User: What surface does this 67-residue minibinder cover on its target, the Fibrobacter phage tail assembly chaperone protein (E, or 41 or 14), possibly just one domain of it?

Target: MQYKFKKPFKFGNETIETVELKEEFNTGDMIRITNAEGTGDKMGAMLVAATGWPLPKVAQISIPDSIAISKIVTPFFGFGEAESLET

Starting binder: SEEIEEEIEEIEAALKAAGKNDREVHFEAFQRALDVAEELDDEGEDVEEVLELALTALTRLFDSLAS

Modelled complex:
């Protein structure tokens, strides 16, 4: 799905205004997030998993956008894989 | 802050009392911590402590999926 940044940023010669967020995560993504040490590294690993961007690029994402992206992609980690969460 | 930690723990306890399983508890705790982080950031507050709590809940969610 496409996400529009609340706070666009520059990376290289480009102004980054949007990103295609992944809607599927694999075990490697979960392992990298789990094994990252500290809040910053875990958040970075989460954003790398969600965007497919290298860490230096996701490091430019603003805090409000990082939070918003995390909220959007969370269902794809555990909630979506668990399928029938309704009863 | 410690108040946020207590709020998240209360949410987890309430979900467990409602009969939610570990996956549901950790998923909701993560979502709620992110909601708190969004509110703190809107107020211009430091979000690092609440993000740590959110990521802890996420790690616990991953552990419950692996079991």
């Amino acid at each position: 799905m496409q996400y529009k940044f609340k706070k666009p940023f520059k990376f290289g010669n480009e102004t980054i205004e949007t990103v295609e967020l992944k809607e599927e995560f694999n075990t490697g993504d979960m392992i990298r997030i789990t094994n990252a040490e500290g809040t910053g590294d875990k958040m970075g690993a989460m954003l790398v998993a969600a965007t497919g961007w290298p860490l230096p690029k996701v490091a430019q994402i603003s805090i409000p956008d990082s939070i918003a992206i995390s909220k959007i992609v969370t269902p794809f980690f555990g909630f979506g894989e668990a399928e029938s969460l309704e009863t | 802050s410690e108040e946020i930690e207590e709020e998240i723990e209360e949410i987890e306890a309430a979900l467990k009392a409602a009969g939610k399983n570990d996956r549901e508890v950790h998923f909701e705790a993560f979502q709620r911590a992110l909601d708190v982080a969004e509110e703190l950031d809107d107020e211009g507050e430091d979000v690092e402590e609440v993000l740590e709590l959110a990521l802890t809940a996420l790690t616990r969610l991953f552990d419950s999926l692996a079991s």

Model: A largely helical, hydrophobic one. Binder helix 2 lies along target I67, K71 and T74, while helix 3 covers target M30, I33 and M43. All structures and effects here are computed rather than measured, so real binding may differ.

User: Is the L34F, L58F variant an improvement over the start?

Model: No, it's predicted to be a large step backward, with no reliable pose. The leucines rest against target S70, K71 and M46, where rings may be too bulky.

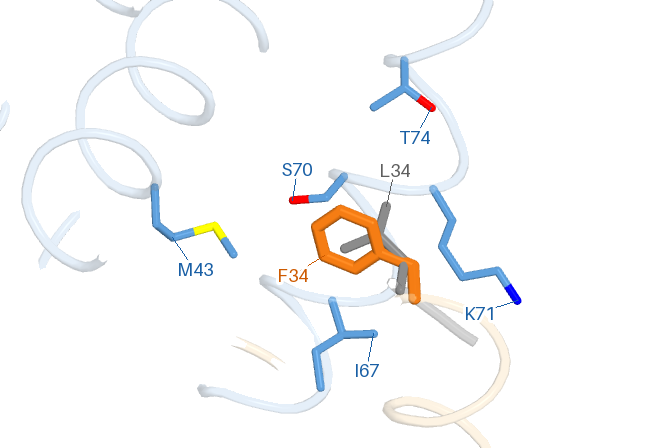
L34F near target S70 and K71, with the old side chain gray, the new orange and target residues blue. Each close-up shows one of several predicted models, with close polar atoms joined by dashes; only those that persist from model to model count as bonds in the text.

User: Tell me what F62Y with L65T does to affinity.

Model: It lowers predicted affinity. Binder residue 62 keeps target M30 but trades I33 and F77 for T34, suggesting a hydroxyl suits that oily patch poorly. Binder residue 65 goes from grazing target M30 and F77 to resting on F79.

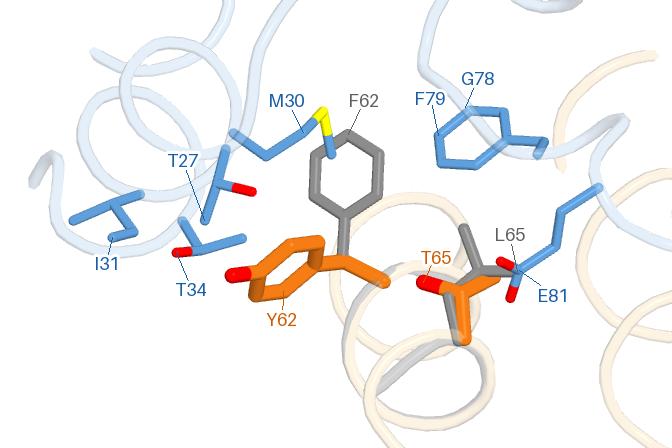
F62Y and L65T near target M30, T34 and F79.

User: Do L51V and L55I do anything to binding at all?

Model: Yes, they're expected to weaken it. Binder I55 keeps the leucine's partners, but the shorter V51 no longer brushes target T39 or I67, and binder F62 loses target M30. Branching near the backbone may fit this helix less well.

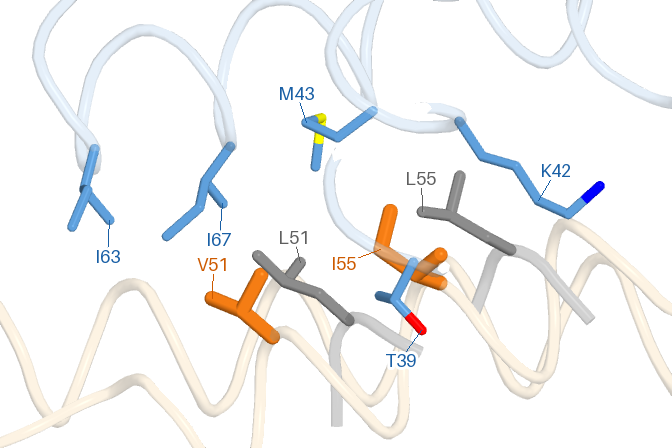
L51V and L55I near target T39, K42 and M43.

User: Tighter or looser after E24R and E52D?

Model: Tighter, as modelled, making this the current lead. Binder residue 24, previously without a steady partner, now brushes target A82, L85 and E86, plausibly helped by its positive charge. Binder D52 hydrogen-bonds to target T39, which the glutamate only grazes. Either replacement could be responsible.

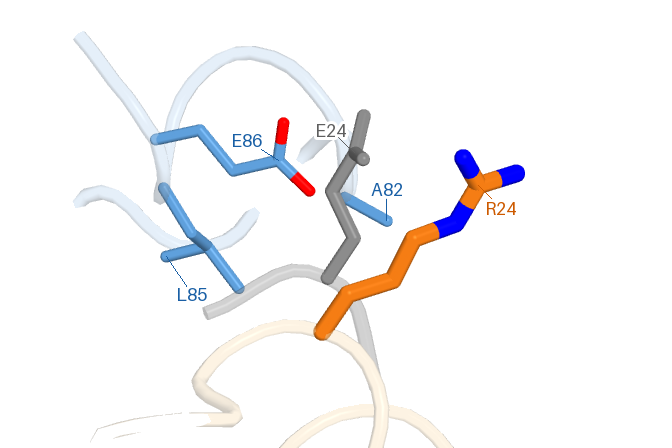
E24R near target A82, L85 and E86.

User: Is E48N with L65I an improvement over the current lead?

Model: No, it's a predicted step backward. Binder I65 adds target M30 to its contact with F79, but N48 loses a faint touch on target T39. Packing against target T34, T39 and M43 also falls away, suggesting helix 3 sits less snugly.

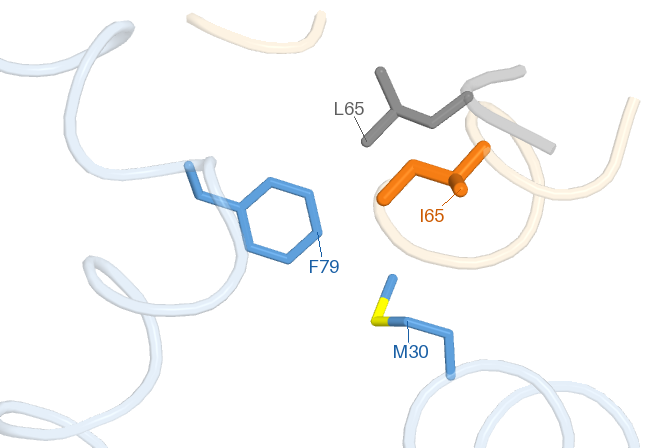
L65I near target M30 and F79.

User: What do D52S and L58Q do to affinity?

Model: They lower it in the prediction. Binder S52 loses the hydrogen bond to target T39. Binder residue 58 goes from skimming hydrophobic side chains to bonding with the target's M43 backbone, and the pose shifts, perhaps to satisfy the polar glutamine.

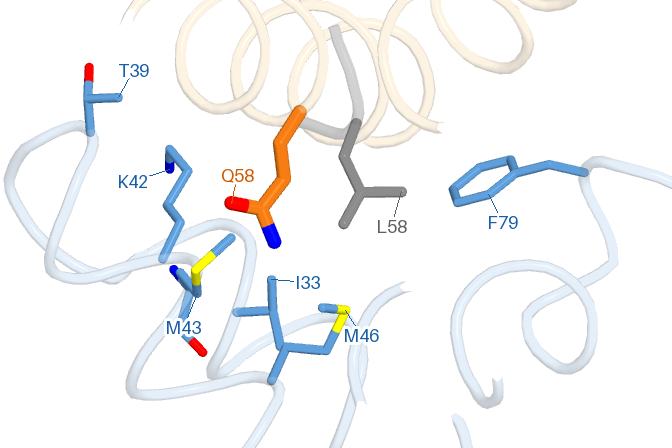
L58Q near target K42, M43 and M46.

User: Do F30H and E38L affect binding at all?

Model: Yes, they strengthen predicted binding, and both carry forward. Binder residue 30 gives up target M46 but gains a hydrogen bond to T74. Binder residue 38 exchanges a salt bridge with target K71 for packing on P64 and I67, a nonpolar patch that plausibly suits leucine.

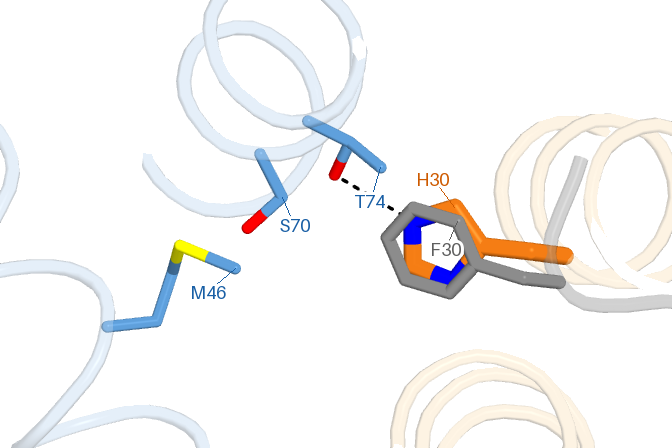
F30H near target M46, S70 and T74.

User: Tighter or looser after Q31M and T59V?

Model: Tighter, by prediction, so both join the current lead. Binder M31 lies across target K71, T74 and P75, where glutamine makes scant contact. Binder V59 keeps target T34 and adds K42. Better nonpolar packing may help, though binder R23 also gains a hydrogen bond to the target's S84 backbone, and R24 a salt bridge to target E86.

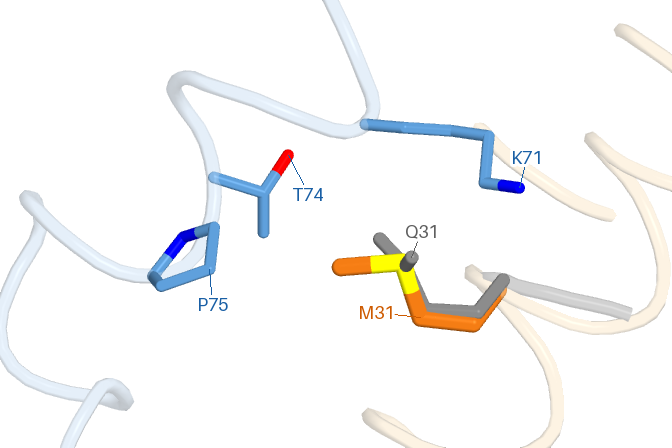
Q31M near target K71, T74 and P75.

User: Does the R23Y, D41E variant improve on that?

Model: No, it's computed to be much worse. Binder E41 keeps target I63 and P64, but Y23 leaves target S84, L85 and T87 for F79, and binder R24 loses its salt bridge. A weaker hold on the target's tail is a likely cause.

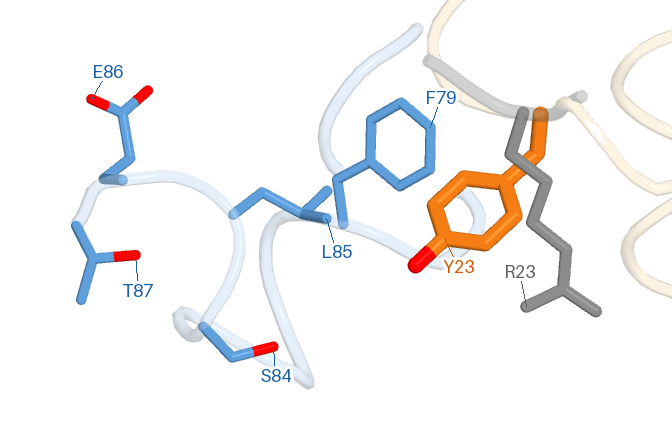
R23Y near target F79, S84, L85 and T87.

User: Tell me what R24K with L34E does to affinity.

Model: It lowers expected affinity sharply, leaving no dependable pose. Lysine preserves the charge facing target E86, so suspicion leans toward glutamate, which puts a charge where leucine lies against target I67, S70 and K71.

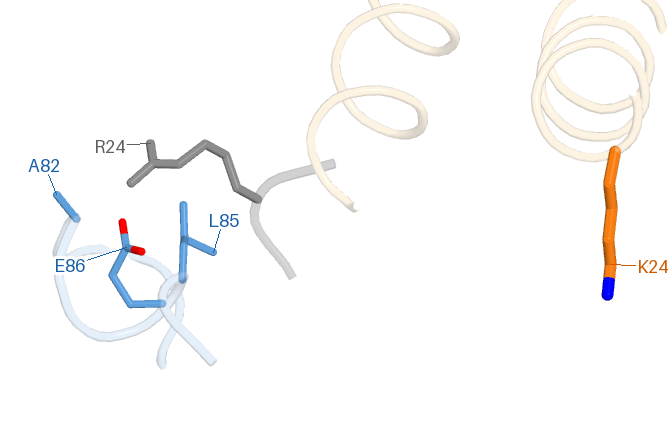
R24K overlaid on the earlier pose, near target A82, L85 and E86.

User: Do L34H and D52T do anything to binding?

Model: Yes, they greatly weaken modelled binding, and placement becomes uncertain. Histidine may be too polar beside target I67, and threonine may not reproduce aspartate's hydrogen bond to target T39.

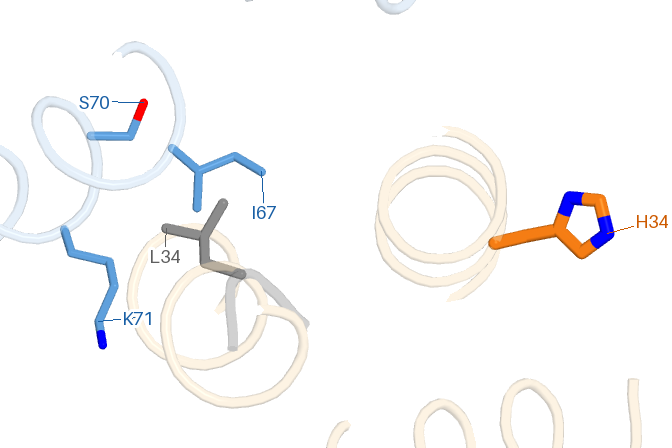
L34H overlaid on the earlier pose, near target I67, S70 and K71.

User: Tighter or looser after A37G and L51F?

Model: Far looser, as predicted, with no trustworthy new contacts. Glycine removes the methyl touching target I67 and may destabilize the helix, while phenylalanine may crowd leucine's spot on target M43.

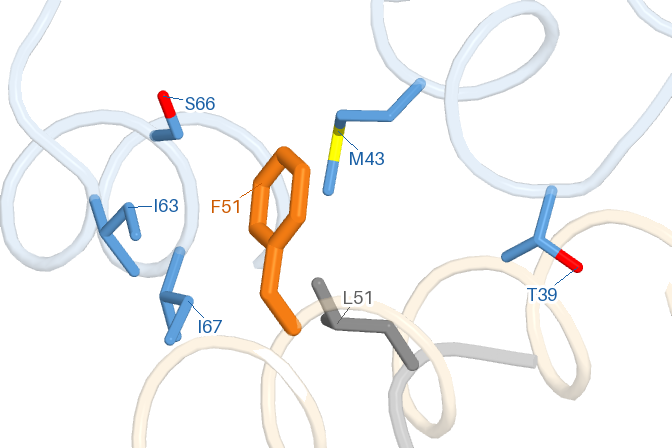
L51F near target M43, I63 and I67.

User: Is H30F with L61K an improvement?

Model: No, it's a large predicted setback, without a settled pose. Phenylalanine cannot make histidine's hydrogen bond to target T74, but the starting binder accommodates it. The likelier problem is a charged lysine replacing the leucine against target F79, though this trial doesn't isolate it.

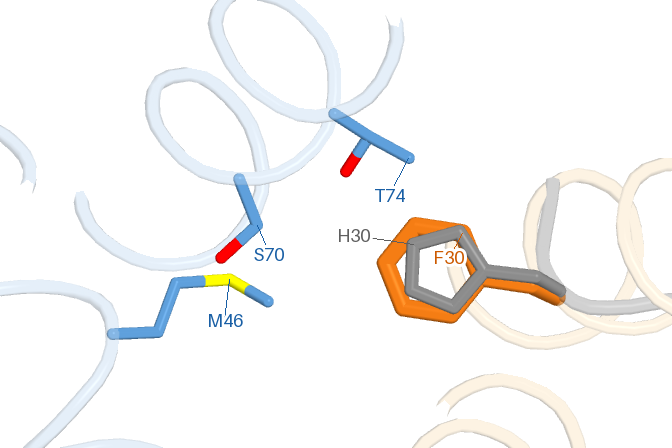
H30F near target M46, S70 and T74.

User: What do F27I and D52M do to affinity?

Model: They lower computed affinity greatly, and the pose is unresolved. Isoleucine probably cannot span target T74, P75, F79 and L85 as the ring does, and methionine lacks aspartate's carboxylate for bonding to target T39.

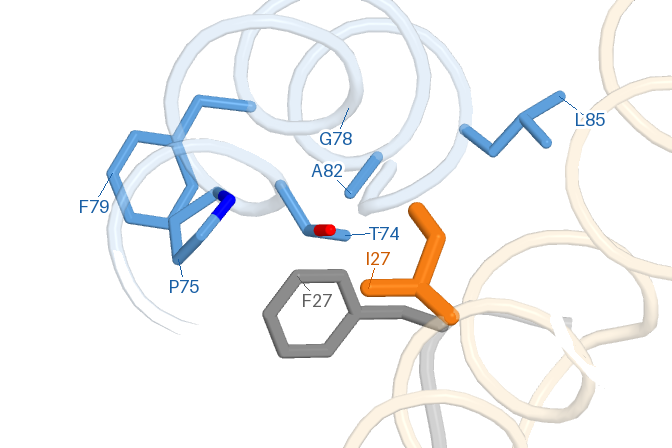
F27I near target T74, P75, F79 and L85.

User: Do H30R and L34E change binding at all?

Model: Yes, they're expected to weaken it severely, with no clear placement. Arginine may be too long for histidine's niche at target T74, and glutamate again brings charge beside target I67.

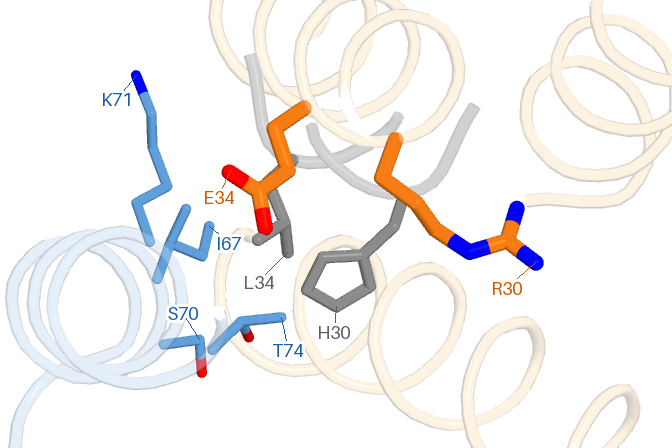
H30R and L34E overlaid on the earlier pose, near target I67, K71 and T74.

User: Tighter or looser after R24Y and F27L?

Model: Much looser in the prediction, which offers no convincing pose. Tyrosine cannot form arginine's salt bridge with target E86, and leucine probably covers less of target P75, F79 and L85 than phenylalanine.

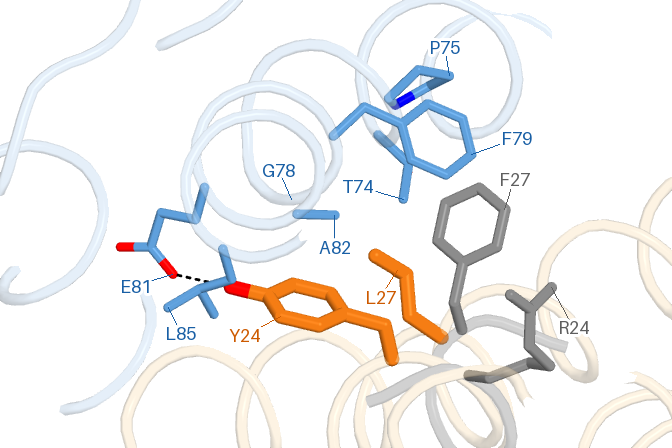
R24Y and F27L overlaid on the earlier pose, near target P75, F79 and L85.

User: Is A37N with L65M an improvement over the current lead?

Model: No, it's modelled as far worse, with no reliable contacts to show why. Asparagine may be too large or polar for alanine's place on target I67, and flexible methionine may fit target M30 and F79 less well than leucine.

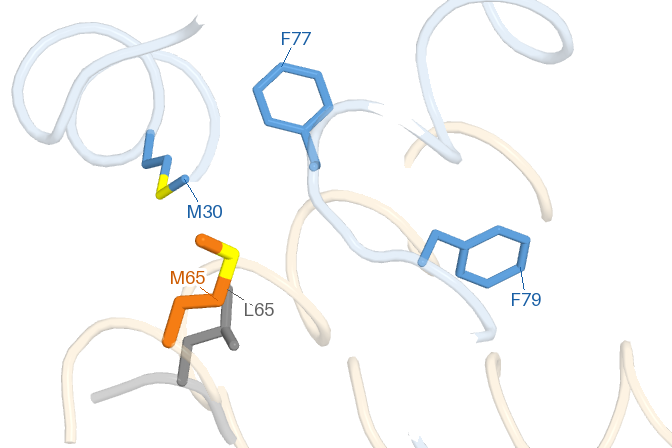
L65M near target M30, F77 and F79.

User: Which design comes out best?

Model: The one carrying E24R, F30H, Q31M, E38L, E52D and T59V. It is predicted to bind far better than the start, with a confidently modelled interface.

Final binder: SEEIEEEIEEIEAALKAAGKNDRRVHFEAHMRALDVALELDDEGEDVEEVLDLALTALVRLFDSLAS

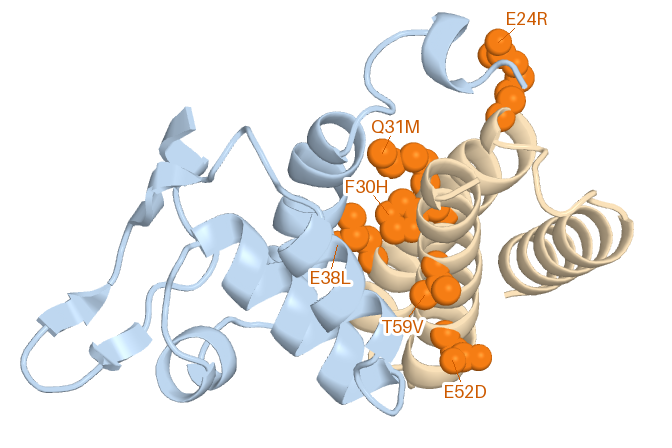
The final complex, with the target pale blue, the binder pale orange and side chains differing from the start as orange spheres.

User: What does this target want from a binder?

Model: The predictions favor a closely fitted hydrophobic face. On binder helix 2, that means aromatic F27 and flexible M31 around target T74 and P75, with aliphatic L34, L38 and small A37 around target I67. On helix 3, it means L51, L55 and V59 along the target's T34 to M43 stretch, and L61, F62 and L65 over the patch around target M30 and F79.

They also favor specific polar partners: binder H30 for target T74, D52 for target T39, D35 for target K71, and R23 and R24 for the target's tail. Replacements come in pairs, so individual preferences remain inferences, but the predictions argue against charged or polar residues at binder positions 34 and 61, rings at 34, 51 and 58, and giving up the ring at 27.